Target, a glutaredoxin from Actinomycetota: MANPADLKKEPLVQIYSRQNCHLCQEAEGIVREVIKDLAFRLEIIYIDGDQELERLYGEEVPVTLINGAKHDYFRVDKKRFSEAILRQHQ

Starting design, an 80-residue minibinder: GELPEDLDELARRVLDFLRRRYGDDVEMVRDDDNRYVFWLGEGDGRVVAVFRIKGEPPRVLLRDRRTGEWTPLREAILRQ

Predicted complex (target, then binder):
């Protein structure tokens, strides 16, 4: 288990997603693959039925944020995402 | 001319237009029952358009890579 002080620097990754969304499932899969090797916290937020989240993200899902900043939409590239996570630890 | 009534035909016309504009490596996927996403596949991965069915007629939104803005693809481009 990582030292609590080390956990304070783990980036938060959020993916705004939708049920029955092929691209969302692919992006989630890539991020879950990376978490096996790099430290970050992951939160999947399903926008289904949430009127405000549908308004904000519905045309762009999946939307991946790192520490609140938009990283990518519609897809995640494993190499690009891994590099972005590593930059958060520096 | 008129916009095609067949969703797949409309998507093919959009793909042809995008390939003329952005190059032959534009890829298309049907993401769900009412959304097609078009992007550059060659290492860049940039989304260049989303096609969705919304009301009559269906709408195509094009993403400008420089500004990040979504703009409607003008209907006249699709009427060929």
């Amino acid at each position: 288990m990582a030292n609590p002080a080390d956990l304070k620097k783990e980036p938060l990754v959020q993916i705004y997603s939708r049920q029955n969304c092929h691209l969302c499932q692919e992006a989630e899969g890539i991020v879950r693959e990376v978490i096996k090797d790099l430290a970050f916290r992951l939160e999947i937020i399903y926008i289904d039925g949430d009127q405000e989240l549908e308004r904000l993200y519905g045309e762009e899902v999946p939307v991946t944020l790192i520490n609140g900043a938009k990283h990518d939409y519609f897809r995640v590239d494993k190499k690009r995402f891994s590099e972005a996570i590593l930059r958060q630890h520096q | 001319g008129e916009l095609p009534e067949d969703l797949d035909e409309l998507a093919r016309r959009v793909l042809d237009f995008l390939r003329r504009r952005y190059g032959d490596d534009v890829e298309m996927v049907r993401d769900d029952d009412n959304r097609y996403v078009f992007w550059l596949g060659e290492g860049d991965g940039r989304v260049v358009a989303v096609f969705r069915i919304k009301g009559e007629p269906p709408r195509v939104l094009l993403r400008d890579r420089r500004t990040g803005e979504w703009t409607p693809l003008r209907e006249a481009i699709l009427r060929q």

The binder's strands lay across target L23, Y73 and F74, a largely hydrophobic patch bordered by a loop carrying E59, E60 and V61 and by the basic R75. All structures and outcomes here were computed, and none was measured at the bench. Each trial was compared with the parent sequence, meaning the best design up to that point.

## Trial 1: D44->E

Binder D44 sat in a loop and had no steady contact with the target. What D44->E produced was weaker predicted binding, and the mutation was dropped. The variant could not be placed on the target with confidence, and the contacts did not explain why a slightly longer acid mattered.

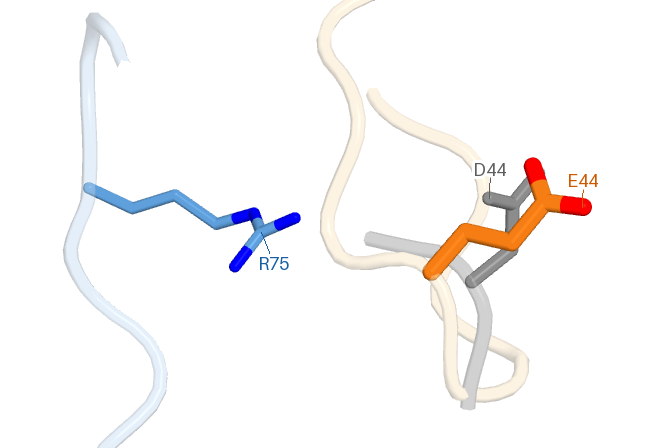
D44->E near target R75, with the variant laid onto the earlier pose, the old side chain in gray, the new one in orange and the target in blue. Dashes in these pictures mark polar contacts in a single prediction; a bond that most other predictions lack is treated as absent in the text.

## Trial 2: W70->K

Binder W70, on strand 5, rested against target Y73 and F74. Per the model, W70->K probably enhanced recognition of the target, and the variant became the parent sequence.

The lysine formed a salt bridge with target E59, and the pose shifted. Binder W39 and A49 now met target F74, and binder R35 settled against target V61, while contacts from binder G45, V50 and R52 were lost. A positive charge likely suited the acidic loop, though the new seating may also have contributed.

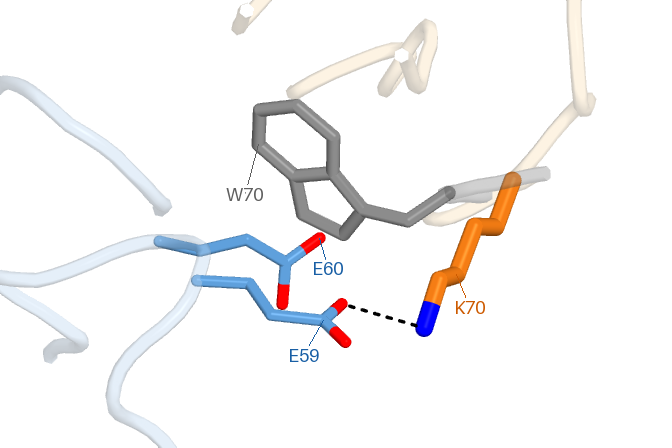
W70->K with target E59 and E60, the old binder laid onto the new pose.

## Trial 3: V47->E

Binder V47, on strand 3, touched target F74. V47->E made for a worse predicted binder and was not kept. The glutamate still reached that ring and added a salt bridge with target R75. Holding a carboxylate beside a hydrophobic surface probably cost more than the ion pair returned.

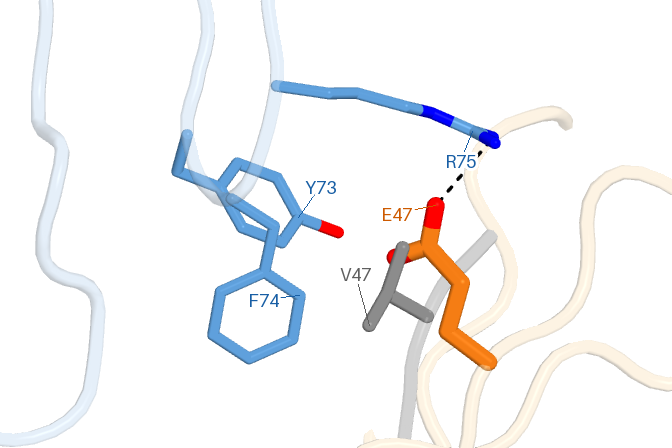
V47->E with target Y73, F74 and R75.

## Trial 4: R35->L

Binder R35, on strand 2, hydrogen-bonded to the backbone of target E59 and V61 and lay against V61 and F74. R35->L produced much weaker modelled binding, so arginine stayed. No reliable pose emerged. A leucine side chain cannot donate hydrogen bonds, which suggested that the arginine's hold on the loop backbone helped position the binder.

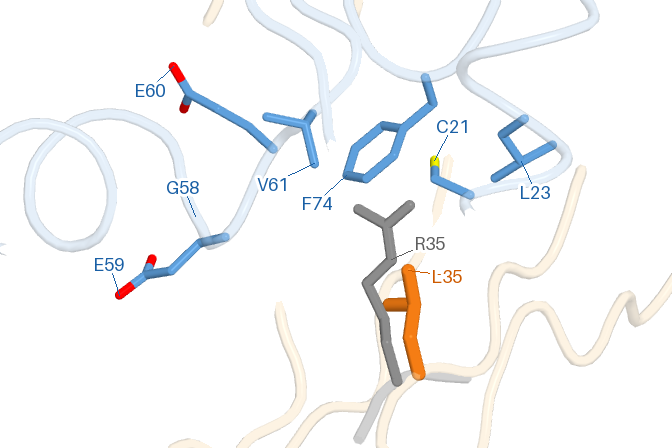
R35->L among target C21, L23, G58 to V61 and F74.

## Trial 5: W39->T

Binder W39, on strand 2, spanned target L23, F74 and R75. Per the model, W39->T probably impaired recognition severely, and it was rejected. Threonine only grazed target R75. Binder R35 also lost part of its hold, and binder K70 lost its salt bridge. The small side chain likely left the hydrophobic patch poorly covered and loosened the interface around it.

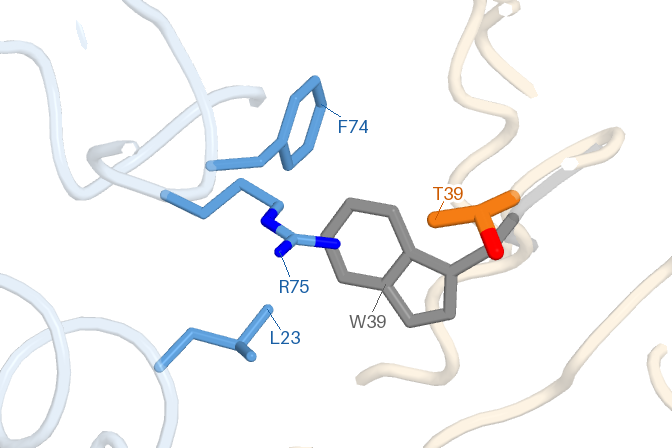
W39->T with target L23, F74 and R75.

## Trial 6: R65->V

From a loop, binder R65 formed salt bridges with target D72 and D77, hydrogen-bonded to the Y73 backbone and lay along D72, Y73 and R75. R65->V made for an essentially unchanged binder in the prediction, and the parent sequence stood. Valine kept only the contact with target Y73. The lost polar links apparently added little net benefit, perhaps because water competed for them.

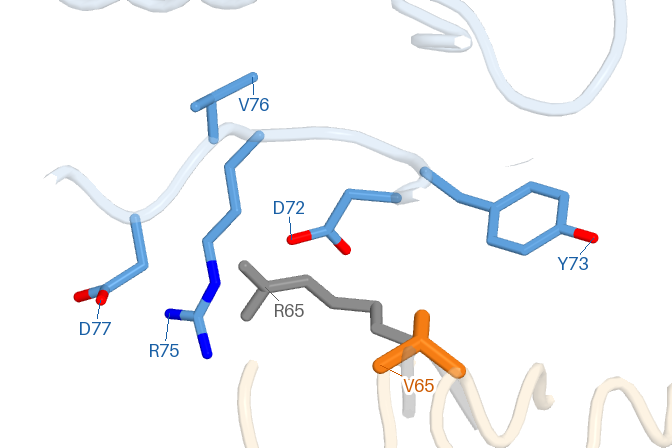
R65->V with target D72, Y73, R75, V76 and D77.

## Trial 7: R63->F

Binder R63, on strand 4, formed a salt bridge with target E60 and leaned on Y73 and F74. What R63->F produced was much tighter predicted binding, and the mutation was carried forward.

The ring lay against target E60 and F74. Binder K70 took up a salt bridge with target E60, and binder D31 gained a backbone-to-backbone hydrogen bond with target H22, although binder R35 lost its bond to target E59. Phenylalanine probably matched the aromatic surface better, with the nearby lysine satisfying the acid.

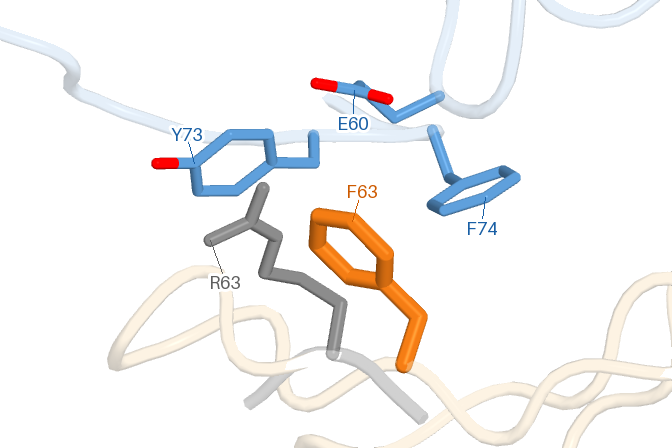
R63->F with target E60, Y73 and F74.

## Trial 8: F63->I

The new binder F63 contacted target E60 and F74. Per the model, F63->I probably impaired recognition, and phenylalanine was retained. Isoleucine reached only target F74. Hydrophobicity alone seemed insufficient here, since a short, branched side chain offers less surface than a flat ring.

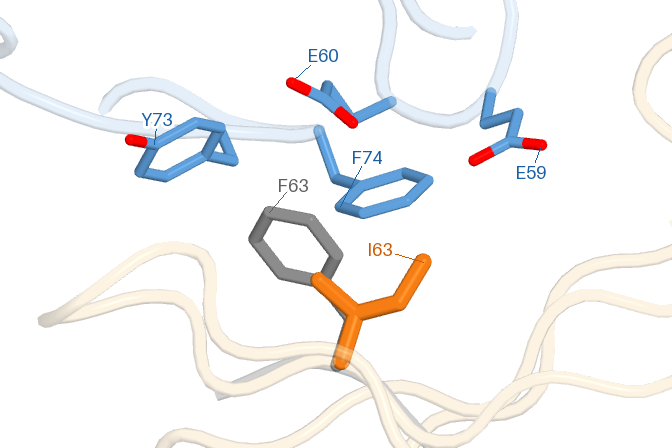
F63->I with target E59, E60, Y73 and F74.

## Trial 9: F63->E

F63->E put an acid in place of the same binder ring, next to target E60 and F74. It made for a far worse predicted binder and was discarded. The variant's placement was too uncertain to assign contacts. Loss of the aromatic surface and repulsion from target E60 were plausible causes.

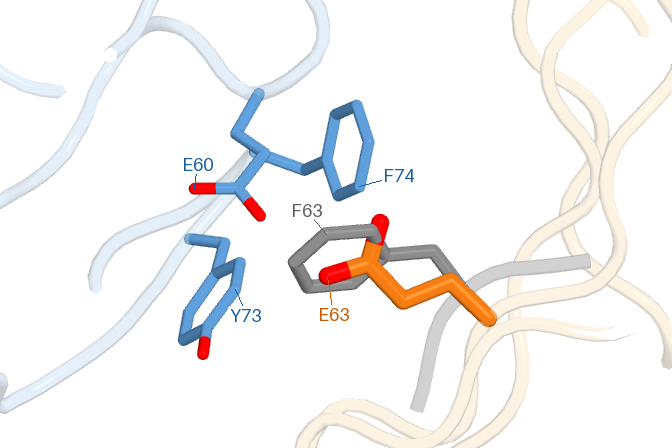
F63->E with target E60, Y73 and F74.

## Trial 10: W39->F

Binder W39 still covered target L23, F74 and R75. W39->F produced tighter computed binding and entered the parent sequence. Phenylalanine kept the same partners, while binder V29 gained contact with target L23 and binder E27 formed a salt bridge with target R75. The smaller ring may have let strand 1 approach while still covering the patch, as threonine had not.

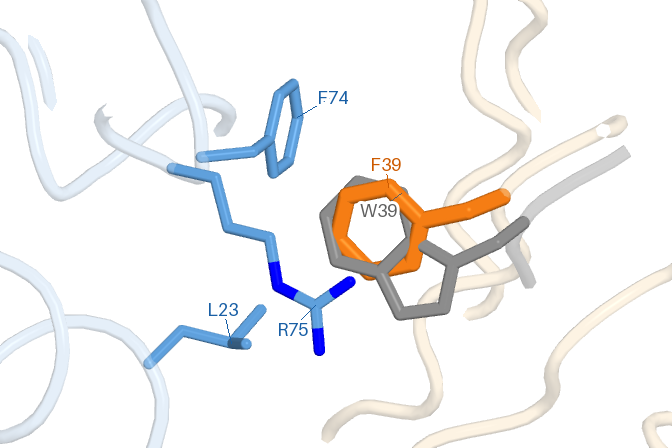
W39->F with target L23, F74 and R75.

## Trial 11: F63->W

In this parent sequence, binder F63 touched target E60, Y73 and F74. Per the model, F63->W probably impaired recognition, so it was not adopted. Tryptophan contacted target E59, E60 and F74 and hydrogen-bonded to E60, but no longer met Y73. The larger ring seemed to trade a good aromatic fit for less useful contact with the acidic loop.

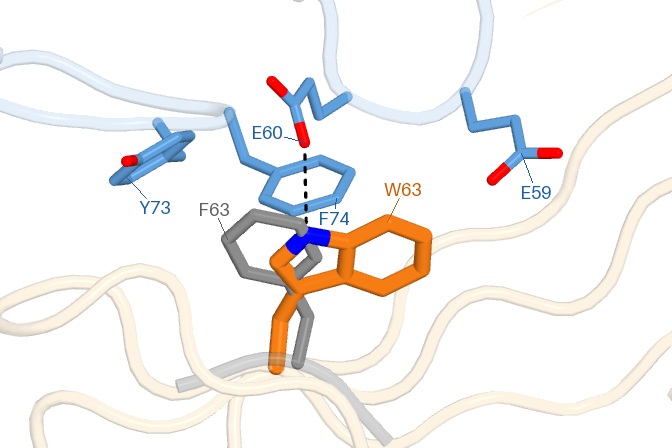
F63->W with target E59, E60, Y73 and F74.

## Trial 12: I53->K

Binder I53, a loop residue, had no consistent partner on the target. I53->K made for a binder predicted to be about as good, and the parent sequence stayed. The lysine formed a salt bridge with target E59. Binder K70 already paired with that acid, so another positive charge may have been redundant.

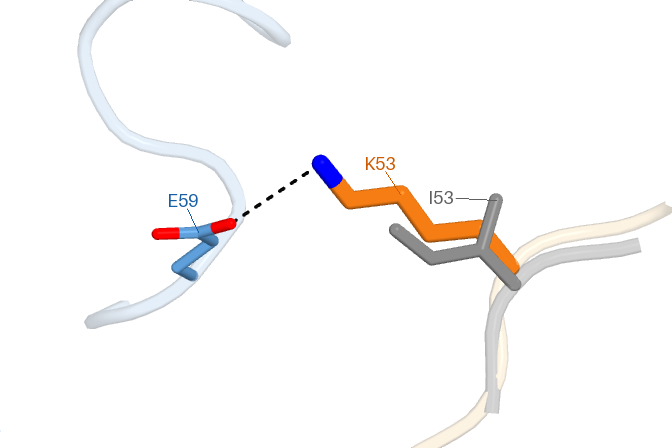
I53->K with target E59.

## Trial 13: F39->Y

F39->Y added a hydroxyl to the binder ring that sat against target L23, F74 and R75. What it produced was much weaker predicted binding, and it was rejected. Tyrosine touched and hydrogen-bonded to target R75 but left L23 and F74, and binder V29 also came away from target L23. The hydroxyl's need for a polar partner probably drew the ring off the hydrophobic patch.

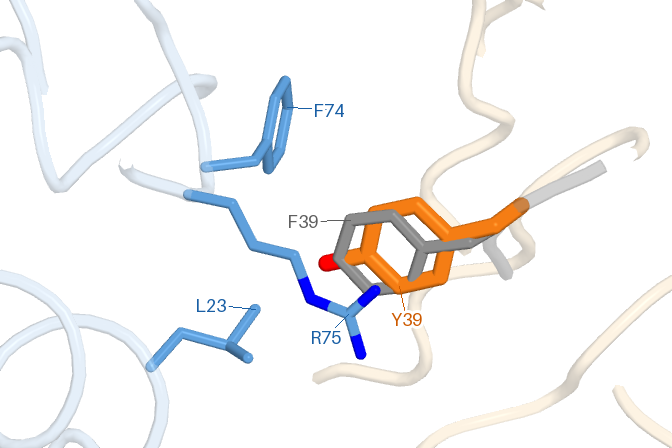
F39->Y with target L23, F74 and R75.

## Trial 14: G45->P

Binder G45, in a loop, no longer made steady contact with the target. Per the model, G45->P probably left recognition intact, and the parent sequence was kept. Proline found no lasting partner either. This position apparently tolerated a more constrained backbone without benefiting from it.

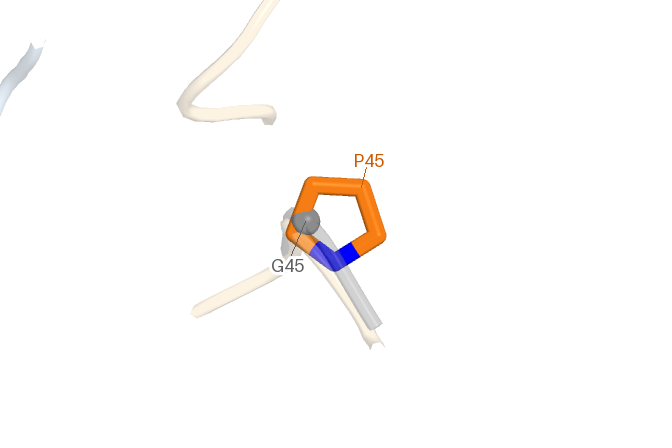
G45->P, with no target residue close enough to be drawn.

## Trial 15: R65->K

Binder R65 now formed a salt bridge with target D72, touched Y73 and hydrogen-bonded to its backbone. R65->K made for a practically unchanged binder in the model and was not carried forward. Lysine reproduced these interactions, though binder A49 lost touch with target F74. Together with the valine result, this suggested a permissive position.

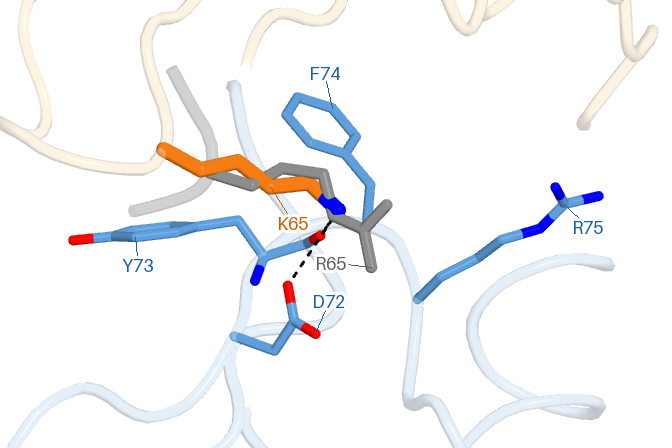
R65->K with target D72, Y73, F74 and R75.

## Trial 16: K70->E

K70->E reversed the charge of the binder lysine that paired with target E59 and E60. It produced weaker predicted binding, and lysine stayed. The glutamate sat close to both acids. Contact with target F74 also moved from binder F39 and V47 to binder V48 and V50. Repulsion likely nudged the sheet out of place, consistent with the earlier benefit of a positive charge here.

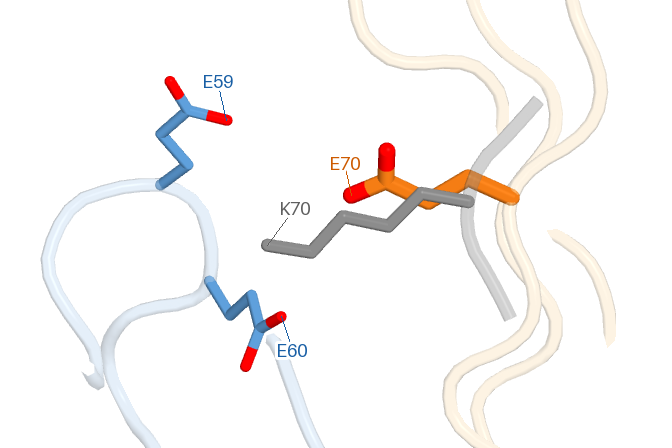
K70->E with target E59 and E60.

## Trial 17: D31->W

Binder D31, on strand 1, nestled against target C21 and L23. Its side chain hydrogen-bonded to the backbone of target H22 and L23, and its own backbone bonded to that of H22. Per the model, D31->W probably impaired recognition greatly, and it was dropped.

Tryptophan made backbone hydrogen bonds and spread across target L23, E59, E60, V61 and F74, but binder R35 lost its hold on target V61 and F74. The bulky ring apparently displaced the arginine, and its broad contact did not seem to make up for that or for the missing carboxylate.

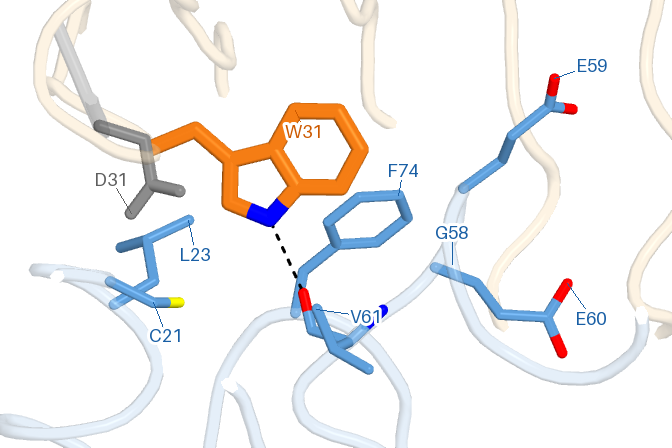
D31->W among target C21, L23, G58 to V61 and F74.

## Trial 18: P58->Q

Binder P58 lay in a loop without any persistent target contact. P58->Q made for a worse predicted binder, so proline was retained. Glutamine did not engage the target either, leaving the result unexplained by contacts. Proline may have helped hold the loop's shape.

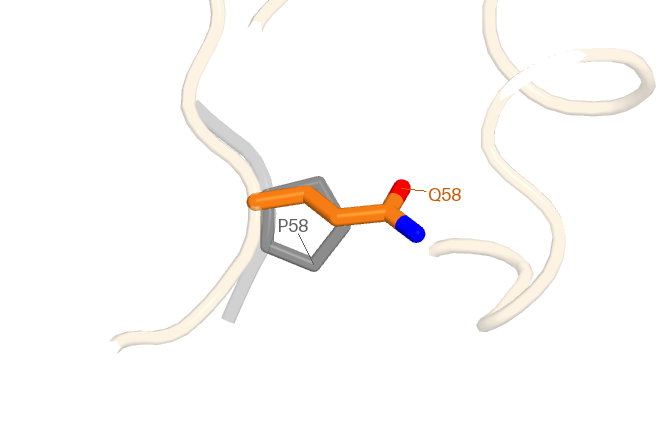
P58->Q, with no target residue near enough to show.

## Final sequence and what the target favored

The best design carried W70->K, R63->F and W39->F. It was predicted to bind far better than the starting design, with a confidently modelled interface.

Final sequence: GELPEDLDELARRVLDFLRRRYGDDVEMVRDDDNRYVFFLGEGDGRVVAVFRIKGEPPRVLLFDRRTGEKTPLREAILRQ

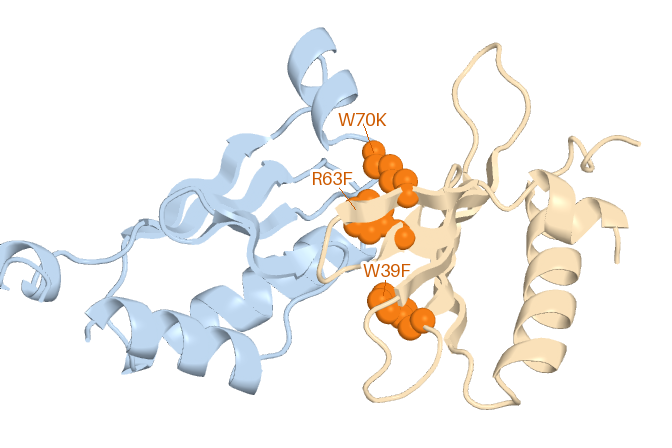
The final complex, with the target in pale blue, the binder in pale orange and the side chains that differ from the start as orange spheres.

The predictions favored a hydrophobic face over target L23, Y73 and F74, built on phenylalanine at binder positions 39 and 63 and supported by binder V29, V37, V47 and A49. Around it, they favored a positive charge at binder 70 facing target E59 and E60, arginine at binder 35 to hold the target V61 backbone, and a compact hydrogen-bond acceptor such as aspartate at binder 31, beside target H22 and L23.

Binder positions 45, 53 and 65 tolerated the mutations tried, whereas binder D44 and P58 were best left alone despite lacking steady contacts. An added salt bridge or hydrogen bond did not by itself improve predicted binding. On the binder, the predictions argued against tryptophan or small side chains at 39 and 63, a hydroxyl on the ring at 39, acids at 47, 63 or 70, and any bulk at 31 that crowded out R35.